# Exploring a minibinder's interface with an FDX-ACB domain

The target is the FDX-ACB domain of the phenylalanine–tRNA ligase beta subunit from Leptospira interrogans serogroup Icterohaemorrhagiae serovar copenhageni. The full enzyme attaches phenylalanine to its tRNA.

Target sequence: SQFPEAEIDLSILVGEKENTNVFTDLVKLERIPELKEGWVYSQFMGGNVPEGKKSVSYRFRLVNYERTFTQERIKEISDQLVILAGKNGFVLR

Starting minibinder, 77 residues: GYAELEARLNNDPNIRLVLPRAPEKLEDMDDDEYEYYLATAEFHPIGSDEPFLVVKAILKVSKEFGNITIKKILEIQ

Structure prediction before any mutation:
């Protein structure tokens, strides 16, 4: 793409027995046209993470082949992902 | 090999795994319990943006829980 890419990071607190792959799969089902990749960027337990939980951060790479992203469009996508996480019972951090 | 290091990294809850780029799925390794990925992996102390170790590794990801562990370190960078 000849236009600058954008990134969205989203962090959630997840039970250690909850499947963190589910969120990236759910995001794929949203069929967001600019969203090209999503992956677990960071994962850890310990520190200030409550017992029985894990901290998971996702990174999403956004590409637009037609125009430079507006902040409004990035926010729309970010809001969509936040809503999706909440609908599926994930606690945002 | 790196078996002792792999075990240490897999079992220390105070080490934060970071994948700076999207991992590459190794479809031919897929099984009922795990998916496998080739990745550059960074290991950080919790609360630090500075890795103490960077490796090229095969990672395994639990299909049930999504937990990421090291299957095999291929090289230390």
């Amino acid at each position: 793409s000849q236009f600058p890419e954008a990134e969205i990071d989203l962090s959630i607190l997840v039970g250690e027995k909850e499947n963190t792959n589910v969120f990236t799969d759910l995001v794929k089902l949203e069929r967001i046209p600019e969203l090209k990749e999503g992956w677990v960027y960071s994962q850890f337990m310990g520190g200030n993470v409550p017992e029985g939980k894990k901290s998971v951060s996702y990174r999403f790479r956004l590409v637009n082949y037609e125009r430079t992203f507006t902040q409004e469009r990035i926010k729309e996508i970010s809001d969509q992902l936040v809503i999706l996480a909440g609908k599926n019972g994930f606690v945002l951090r | 090999g790196y078996a002792e290091l792999e075990a240490r990294l897999n079992n220390d809850p105070n080490i934060r795994l970071v994948l700076p780029r999207a991992p590459e799925k190794l479809e031919d390794m897929d099984d009922d319990e795990y998916e496998y990925y080739l990745a550059t992996a960074e290991f950080h102390p919790i609360g630090s943006d500075e890795p103490f170790l960077v490796v090229k590794a095969i990672l395994k990801v639990s299909k049930e829980f999504g937990n990421i562990t090291i299957k095999k370190i291929l090289e230390i960078q």

The site on the target includes strand residues Glu37, Trp39 through Phe44, and Lys54, along with loops running from Glu16 to Asn21 and from Met45 to Gly47.

Each variant is built on, and compared with, the best design so far, called the template. All structures and effects described here are predictions from models, and none has been checked in the laboratory.

## 1. What does Arg21→Phe/Ile68→Val do to the binder?

Prediction: Together, these replacements are expected to reduce affinity sharply.

In the template, loop residue Arg21 grazes target Trp39, while Ile68, on the binder's fourth strand, rests against target Val40. The variant cannot be placed reliably on the target, and this pair alone does not show which replacement is responsible.

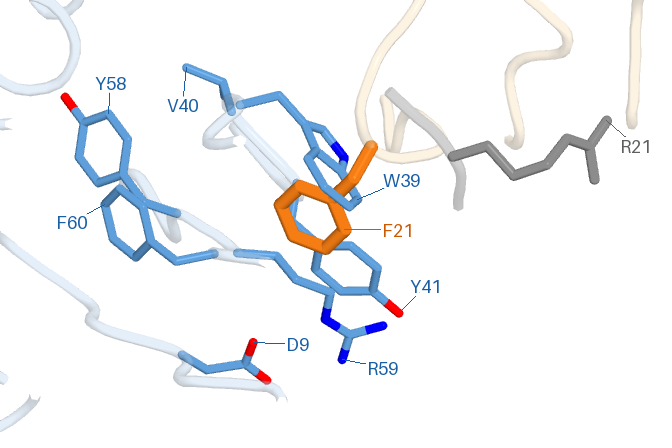
Arg21→Phe overlaid on the template's pose near target Trp39 and Tyr41, with the old side chain in gray, the new one in orange and target residues in blue. Each close-up shows one of several predicted models, with close polar atoms joined by dashes; only those that persist from model to model count as bonds in the text.

## 2. What about Ile68→Val alone?

Prediction: Modelled affinity is much lower.

Valine keeps isoleucine's branching but is one carbon smaller, and no dependable binding arrangement emerges. The hydrophobic contact with target Val40 may need isoleucine's full reach. This replacement could account for the previous result by itself, so the starting design remains the template.

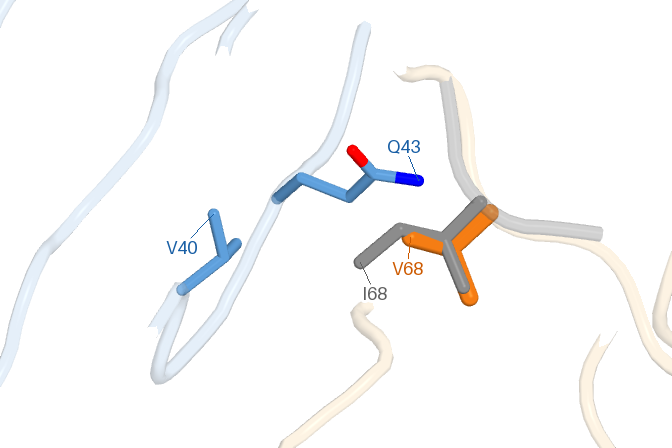
Ile68→Val beside target Val40 and Gln43.

## 3. How does Phe65→His fare?

Prediction: Histidine is expected to reduce affinity.

Binder Phe65 sits in a loop against target Lys17, and its backbone hydrogen-bonds to target Thr20 and Lys54. Histidine keeps all of this and adds a hydrogen bond to the Lys17 backbone, while binder Leu17 gains contact with target Gln43. These contacts do not explain the decline, and phenylalanine stays.

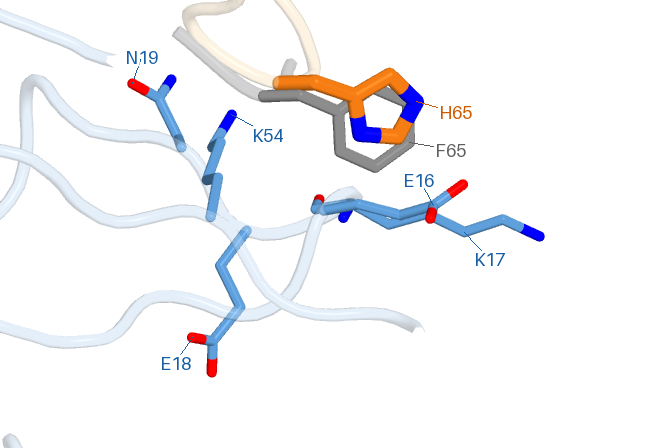
Phe65→His with target Lys17, Asn19 and Lys54.

## 4. What follows from Pro23→Leu?

Prediction: Computed affinity is far lower.

The binder's proline lies against target Trp39, whereas the leucine variant has no convincing placement. Proline restricts the backbone and offers a compact ring that suits aromatic surfaces, so a more flexible residue may disturb both the loop and its fit.

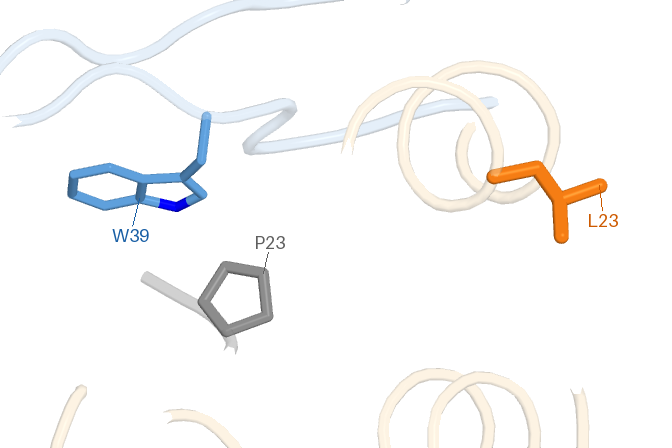
Pro23→Leu overlaid on the template's pose beside target Trp39.

## 5. What is the effect of Leu19→Tyr?

Prediction: A large reduction in affinity is expected.

Leu19, just past the binder's first strand, uses its backbone to hydrogen-bond with target Trp39 and Tyr41. With tyrosine, the binding geometry becomes uncertain. A bulky ring might keep the backbones from lining up, even though the bonding atoms are unchanged.

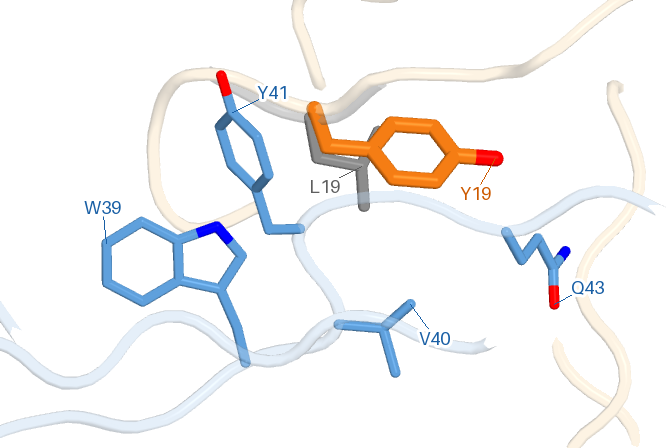
Leu19→Tyr near target Trp39, Val40 and Tyr41.

## 6. What does Pro13→Glu change?

Prediction: Modelled affinity is higher, and this variant becomes the template.

Both proline and glutamate only brush target Met45 and Gly46 from this binder loop, so the contacts offer no clear explanation. Glutamate may give the loop useful freedom or suit a position exposed to water.

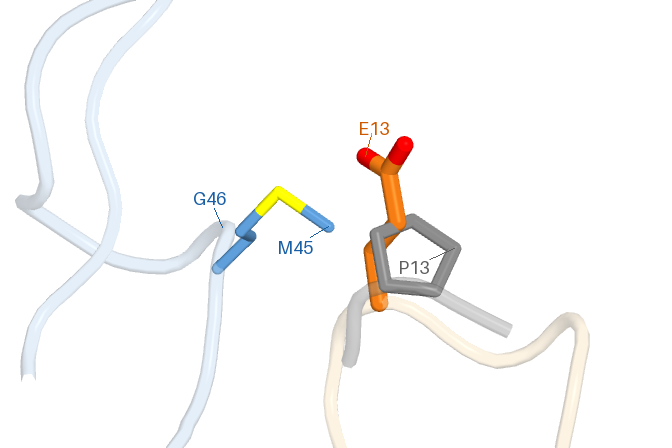
Pro13→Glu beside target Met45 and Gly46.

## 7. How does the binder respond to Gly66→Ala?

Prediction: Expected affinity is lower, so glycine stays.

Gly66, on the binder's fourth strand, skims target Asn19, Thr20 and Gln43. Alanine settles against Asn19, but neighbouring binder Phe65 loses its backbone hydrogen bond to Thr20. The added methyl group seems to gain contact at the cost of backbone alignment.

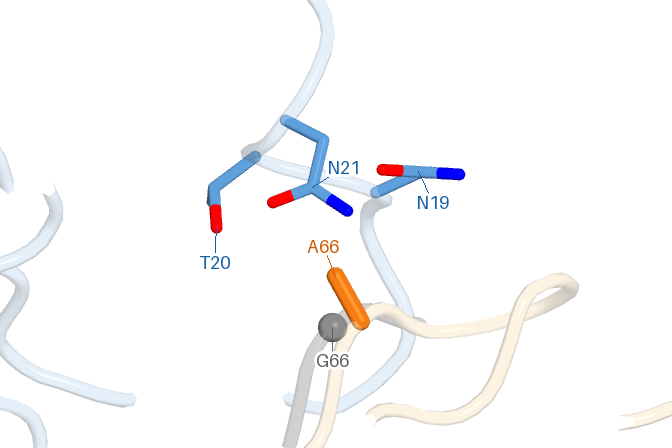
Gly66→Ala with target Asn19, Thr20 and Asn21.

## 8. What happens with Ile46→Phe/Glu64→Leu?

Prediction: The pair is expected to reduce affinity greatly.

Both positions lie in binder loops. Ile46 nestles against target Phe44, Gly46 and Gly47, while Glu64 has only marginal contact with target Asn19. The variant yields no trustworthy complex. Crowding by phenylalanine and an exposed leucine are both plausible causes, but their effects cannot be separated.

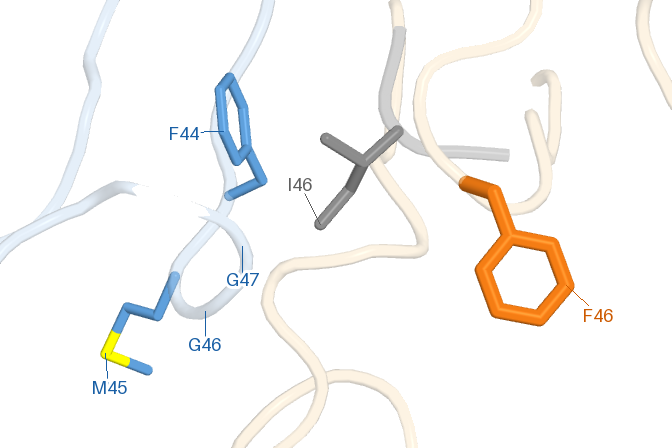
Ile46→Phe overlaid on the template's pose near target Phe44 through Gly47.

## 9. What does Ala22→Thr do?

Prediction: Computed affinity is much lower.

Alanine in this binder loop contacts target Trp39. Threonine keeps that contact and also reaches target Glu37, so lost packing is not an evident cause. Its branched, polar side chain may fit less comfortably than a simple methyl group.

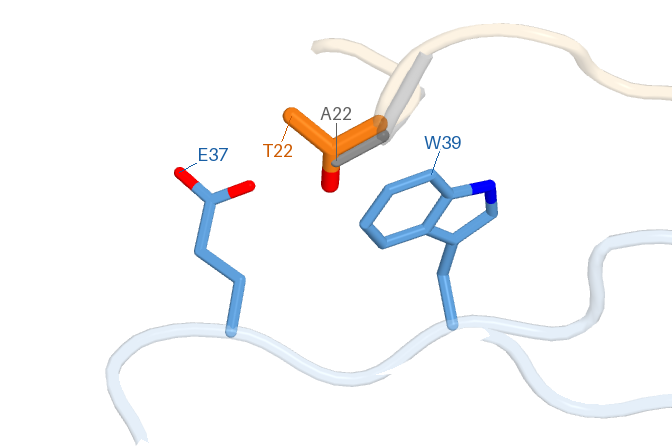
Ala22→Thr beside target Glu37 and Trp39.

## 10. How does Val61→Arg compare?

Prediction: Affinity is expected to fall steeply.

Val61, on the binder's third strand, hardly reaches target Asn21. Arginine makes only glancing contact with Thr20 and Asn21, and the binder shifts on the target. Trading a compact, strand-favoring residue for a long, charged one may upset the wider fit.

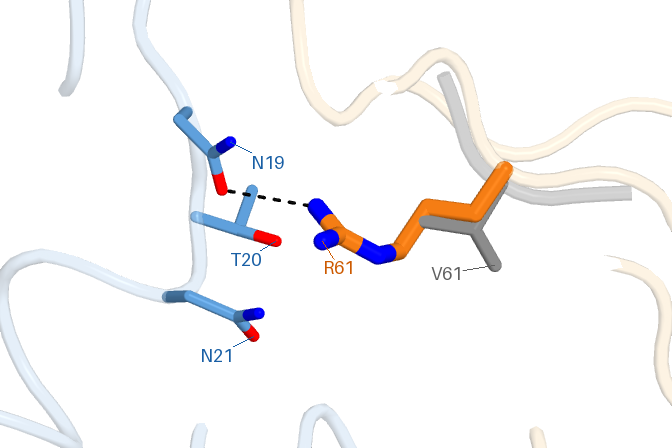
Val61→Arg near target Asn19, Thr20 and Asn21.

## 11. What comes of Ala22→Asp/Ile68→Leu?

Prediction: This variant has far lower modelled affinity.

In the template, Ala22 meets target Trp39, and Ile68 meets target Val40 and Gln43. The replacements put a charge at the first contact and change the branching at the second, leaving no reliable placement. Either or both could be responsible.

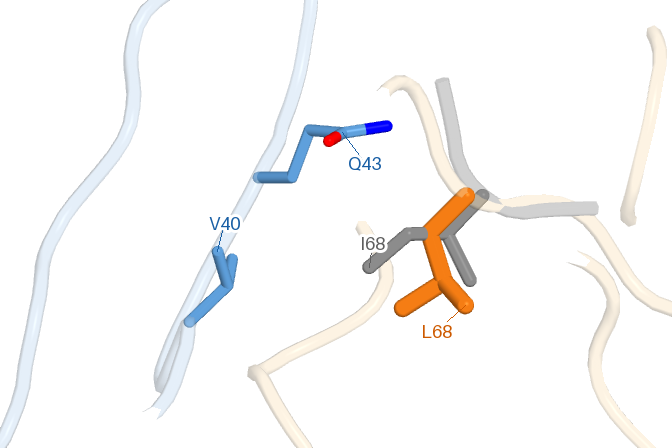
Ile68→Leu overlaid on the template's pose beside target Val40 and Gln43.

## 12. What about Phe65→Thr?

Prediction: Threonine is expected to enhance affinity, and it joins Glu13 in the template.

Like phenylalanine, it leans on target Lys17 and makes backbone hydrogen bonds to Thr20 and Lys54. A further hydrogen bond links its backbone to Thr20, and binder Asn67 gains one to the backbone of target Glu16. Since histidine fares worse, polarity alone is an unlikely explanation. A compact side chain without a ring may let this loop settle better.

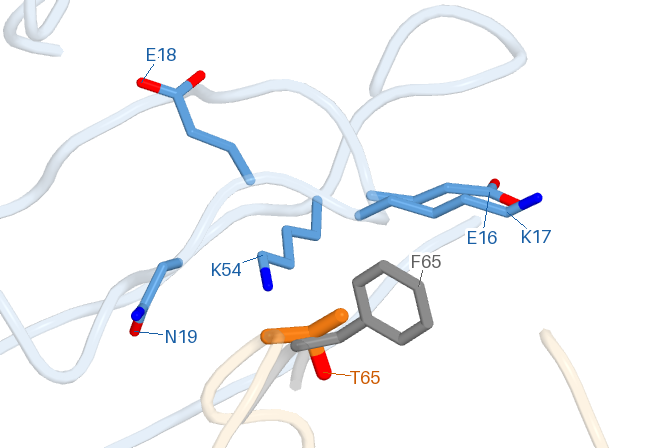
Phe65→Thr with target Glu16, Lys17 and Lys54.

## 13. What is the effect of Asn14→Gly/Ala39→Gly?

Prediction: Computed affinity is higher, and both replacements enter the template.

Binder Asn14 only grazes target Gly47, whereas glycine in this loop forms a backbone-to-backbone hydrogen bond with target Met45. Binder Leu17 also gains packing against target Gln43. Position 39, on the binder's second strand, has no persistent target contact before or after. Glycine's flexibility may permit the new bond, but neither replacement is tested alone, so the gain belongs to the pair.

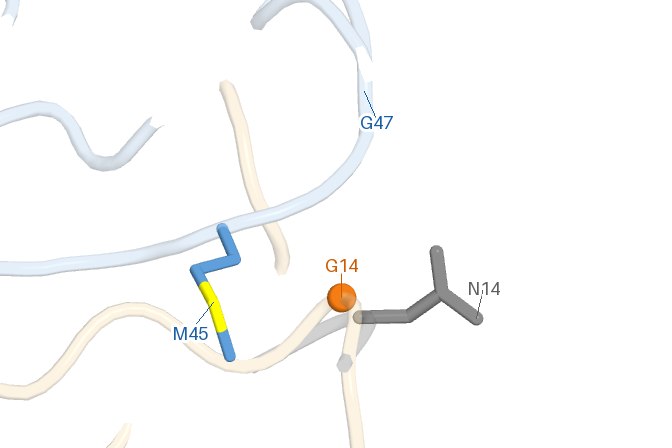
Asn14→Gly near target Met45 and Gly47.

## 14. How does Leu17→Arg fare?

Prediction: Arginine is expected to reduce affinity substantially.

This position on the binder's first strand keeps its backbone hydrogen bond to target Gln43 but loses its packing there. Binder Arg16 and Leu19 gain packing against target Ser42 and Tyr41, respectively, and binder Arg21 forms a salt bridge with target Glu37.

Meanwhile, target Trp39 loses its hydrogen bond with binder Leu19 and its packing with Ala22 and Pro23. The new contacts apparently cannot make up for those lost.

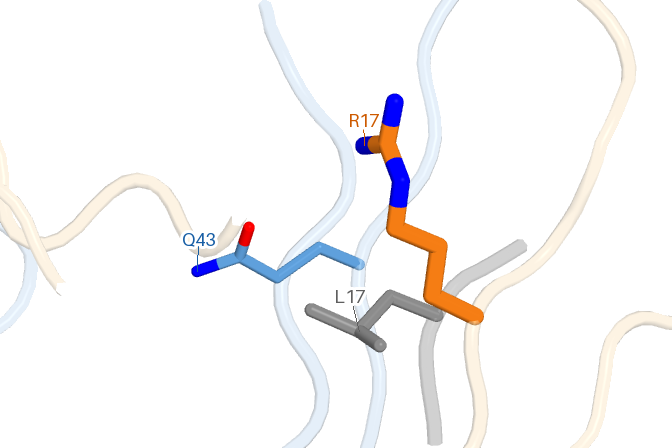
Leu17→Arg beside target Gln43.

## 15. What follows from Arg21→Glu?

Prediction: Modelled affinity is much lower.

Either side chain makes only faint contact with target Trp39, but with glutamate, binder Asn67 loses its hydrogen bond to target Glu16. The local contacts explain little. One possibility is that a negative charge is unwelcome in the neighbourhood of target Glu37.

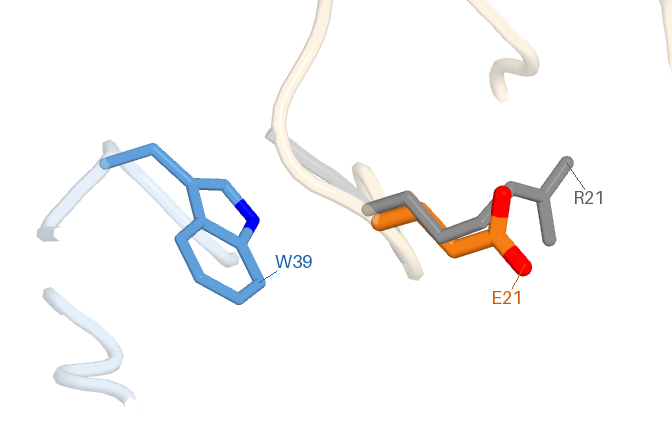
Arg21→Glu beside target Trp39.

## 16. What happens with Leu19→Met/Gly66→Ser?

Prediction: A large drop in affinity is expected.

The template's Leu19 makes backbone hydrogen bonds to target Trp39 and Tyr41, while Gly66 lightly touches target Asn19 through Asn21 and Gln43. The variant's binding arrangement is unresolved. Both positions are sensitive in earlier variants, but the blame here cannot be divided.

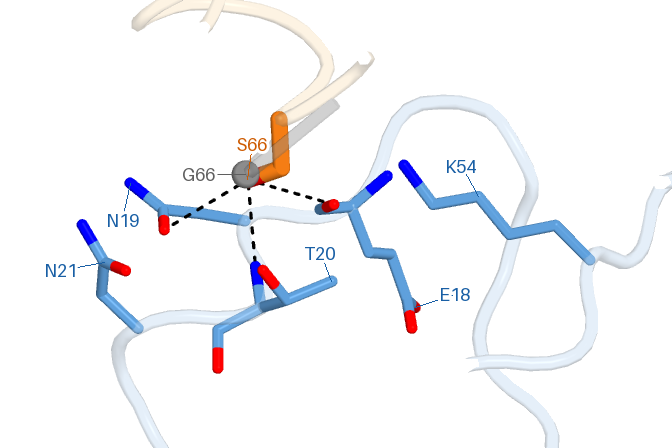
Gly66→Ser near target Asn19, Thr20, Asn21 and Lys54.

## 17. What does Ile68→Leu do alone?

Prediction: Computed affinity is far lower, so isoleucine stays.

Leucine retains the backbone hydrogen bond to target Gln43 but loses the packing against Val40 and Gln43. Binder Leu17 also loses its packing with Gln43, Thr65 loses its extra bond to target Thr20, and Asn67 loses its bond to target Glu16. Taken with the valine result, this suggests that both the length and the branching of isoleucine matter.

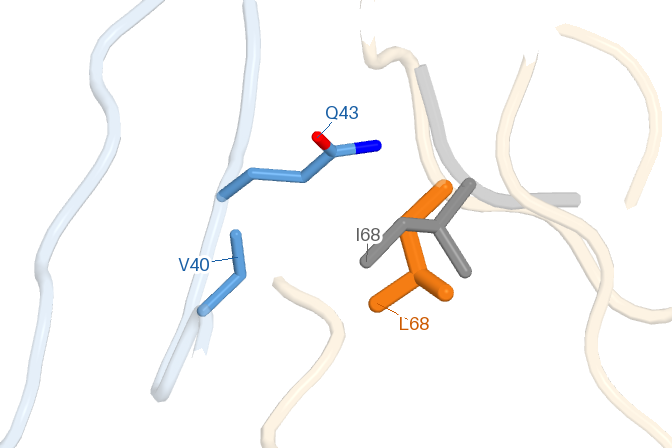
Ile68→Leu with target Val40 and Gln43.

## The resulting design

The best design is variant 13, carrying Pro13→Glu/Asn14→Gly/Ala39→Gly/Phe65→Thr. Its predicted affinity is much higher than that of the starting design, and its interface is modelled with confidence.

Final sequence: GYAELEARLNNDEGIRLVLPRAPEKLEDMDDDEYEYYLGTAEFHPIGSDEPFLVVKAILKVSKETGNITIKKILEIQ

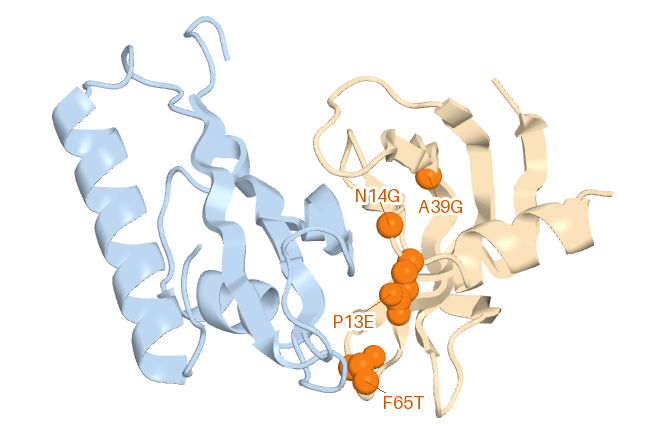
The whole final complex, with the target in pale blue, the binder in pale orange and side chains that differ from the start as orange spheres.

## What this target wants from a binder

The predictions favor a binder that matches the target backbone to backbone. Binder Gly14, Leu17, Leu19 and Thr65 pair this way with target Met45, Gln43, Tyr41 and Thr20, respectively. The binder's polar Asn67 adds hydrogen bonds to target Glu16 and Lys54.

Around those bonds, the models favor closely fitted nonpolar side chains: Ile68 against target Val40 and Gln43, Leu17 against Gln43, and small Ala22 and rigid Pro23 against Trp39. Binder Val18 covers target Tyr41, and Arg16 and Ile46 cover Phe44, though no variant isolates their preferences. The binder also does best with compact threonine at 65, glycine at 66, glutamate at 13 and the glycine pair at 14 and 39.

The predictions argue against reshaping Ile68, adding bulk at binder positions 19, 22, 23 or 66, placing arginine at 17 or 61, and reversing the charge at 21. An extra contact does not by itself raise predicted affinity, particularly when it costs a backbone hydrogen bond or the fit around target Trp39.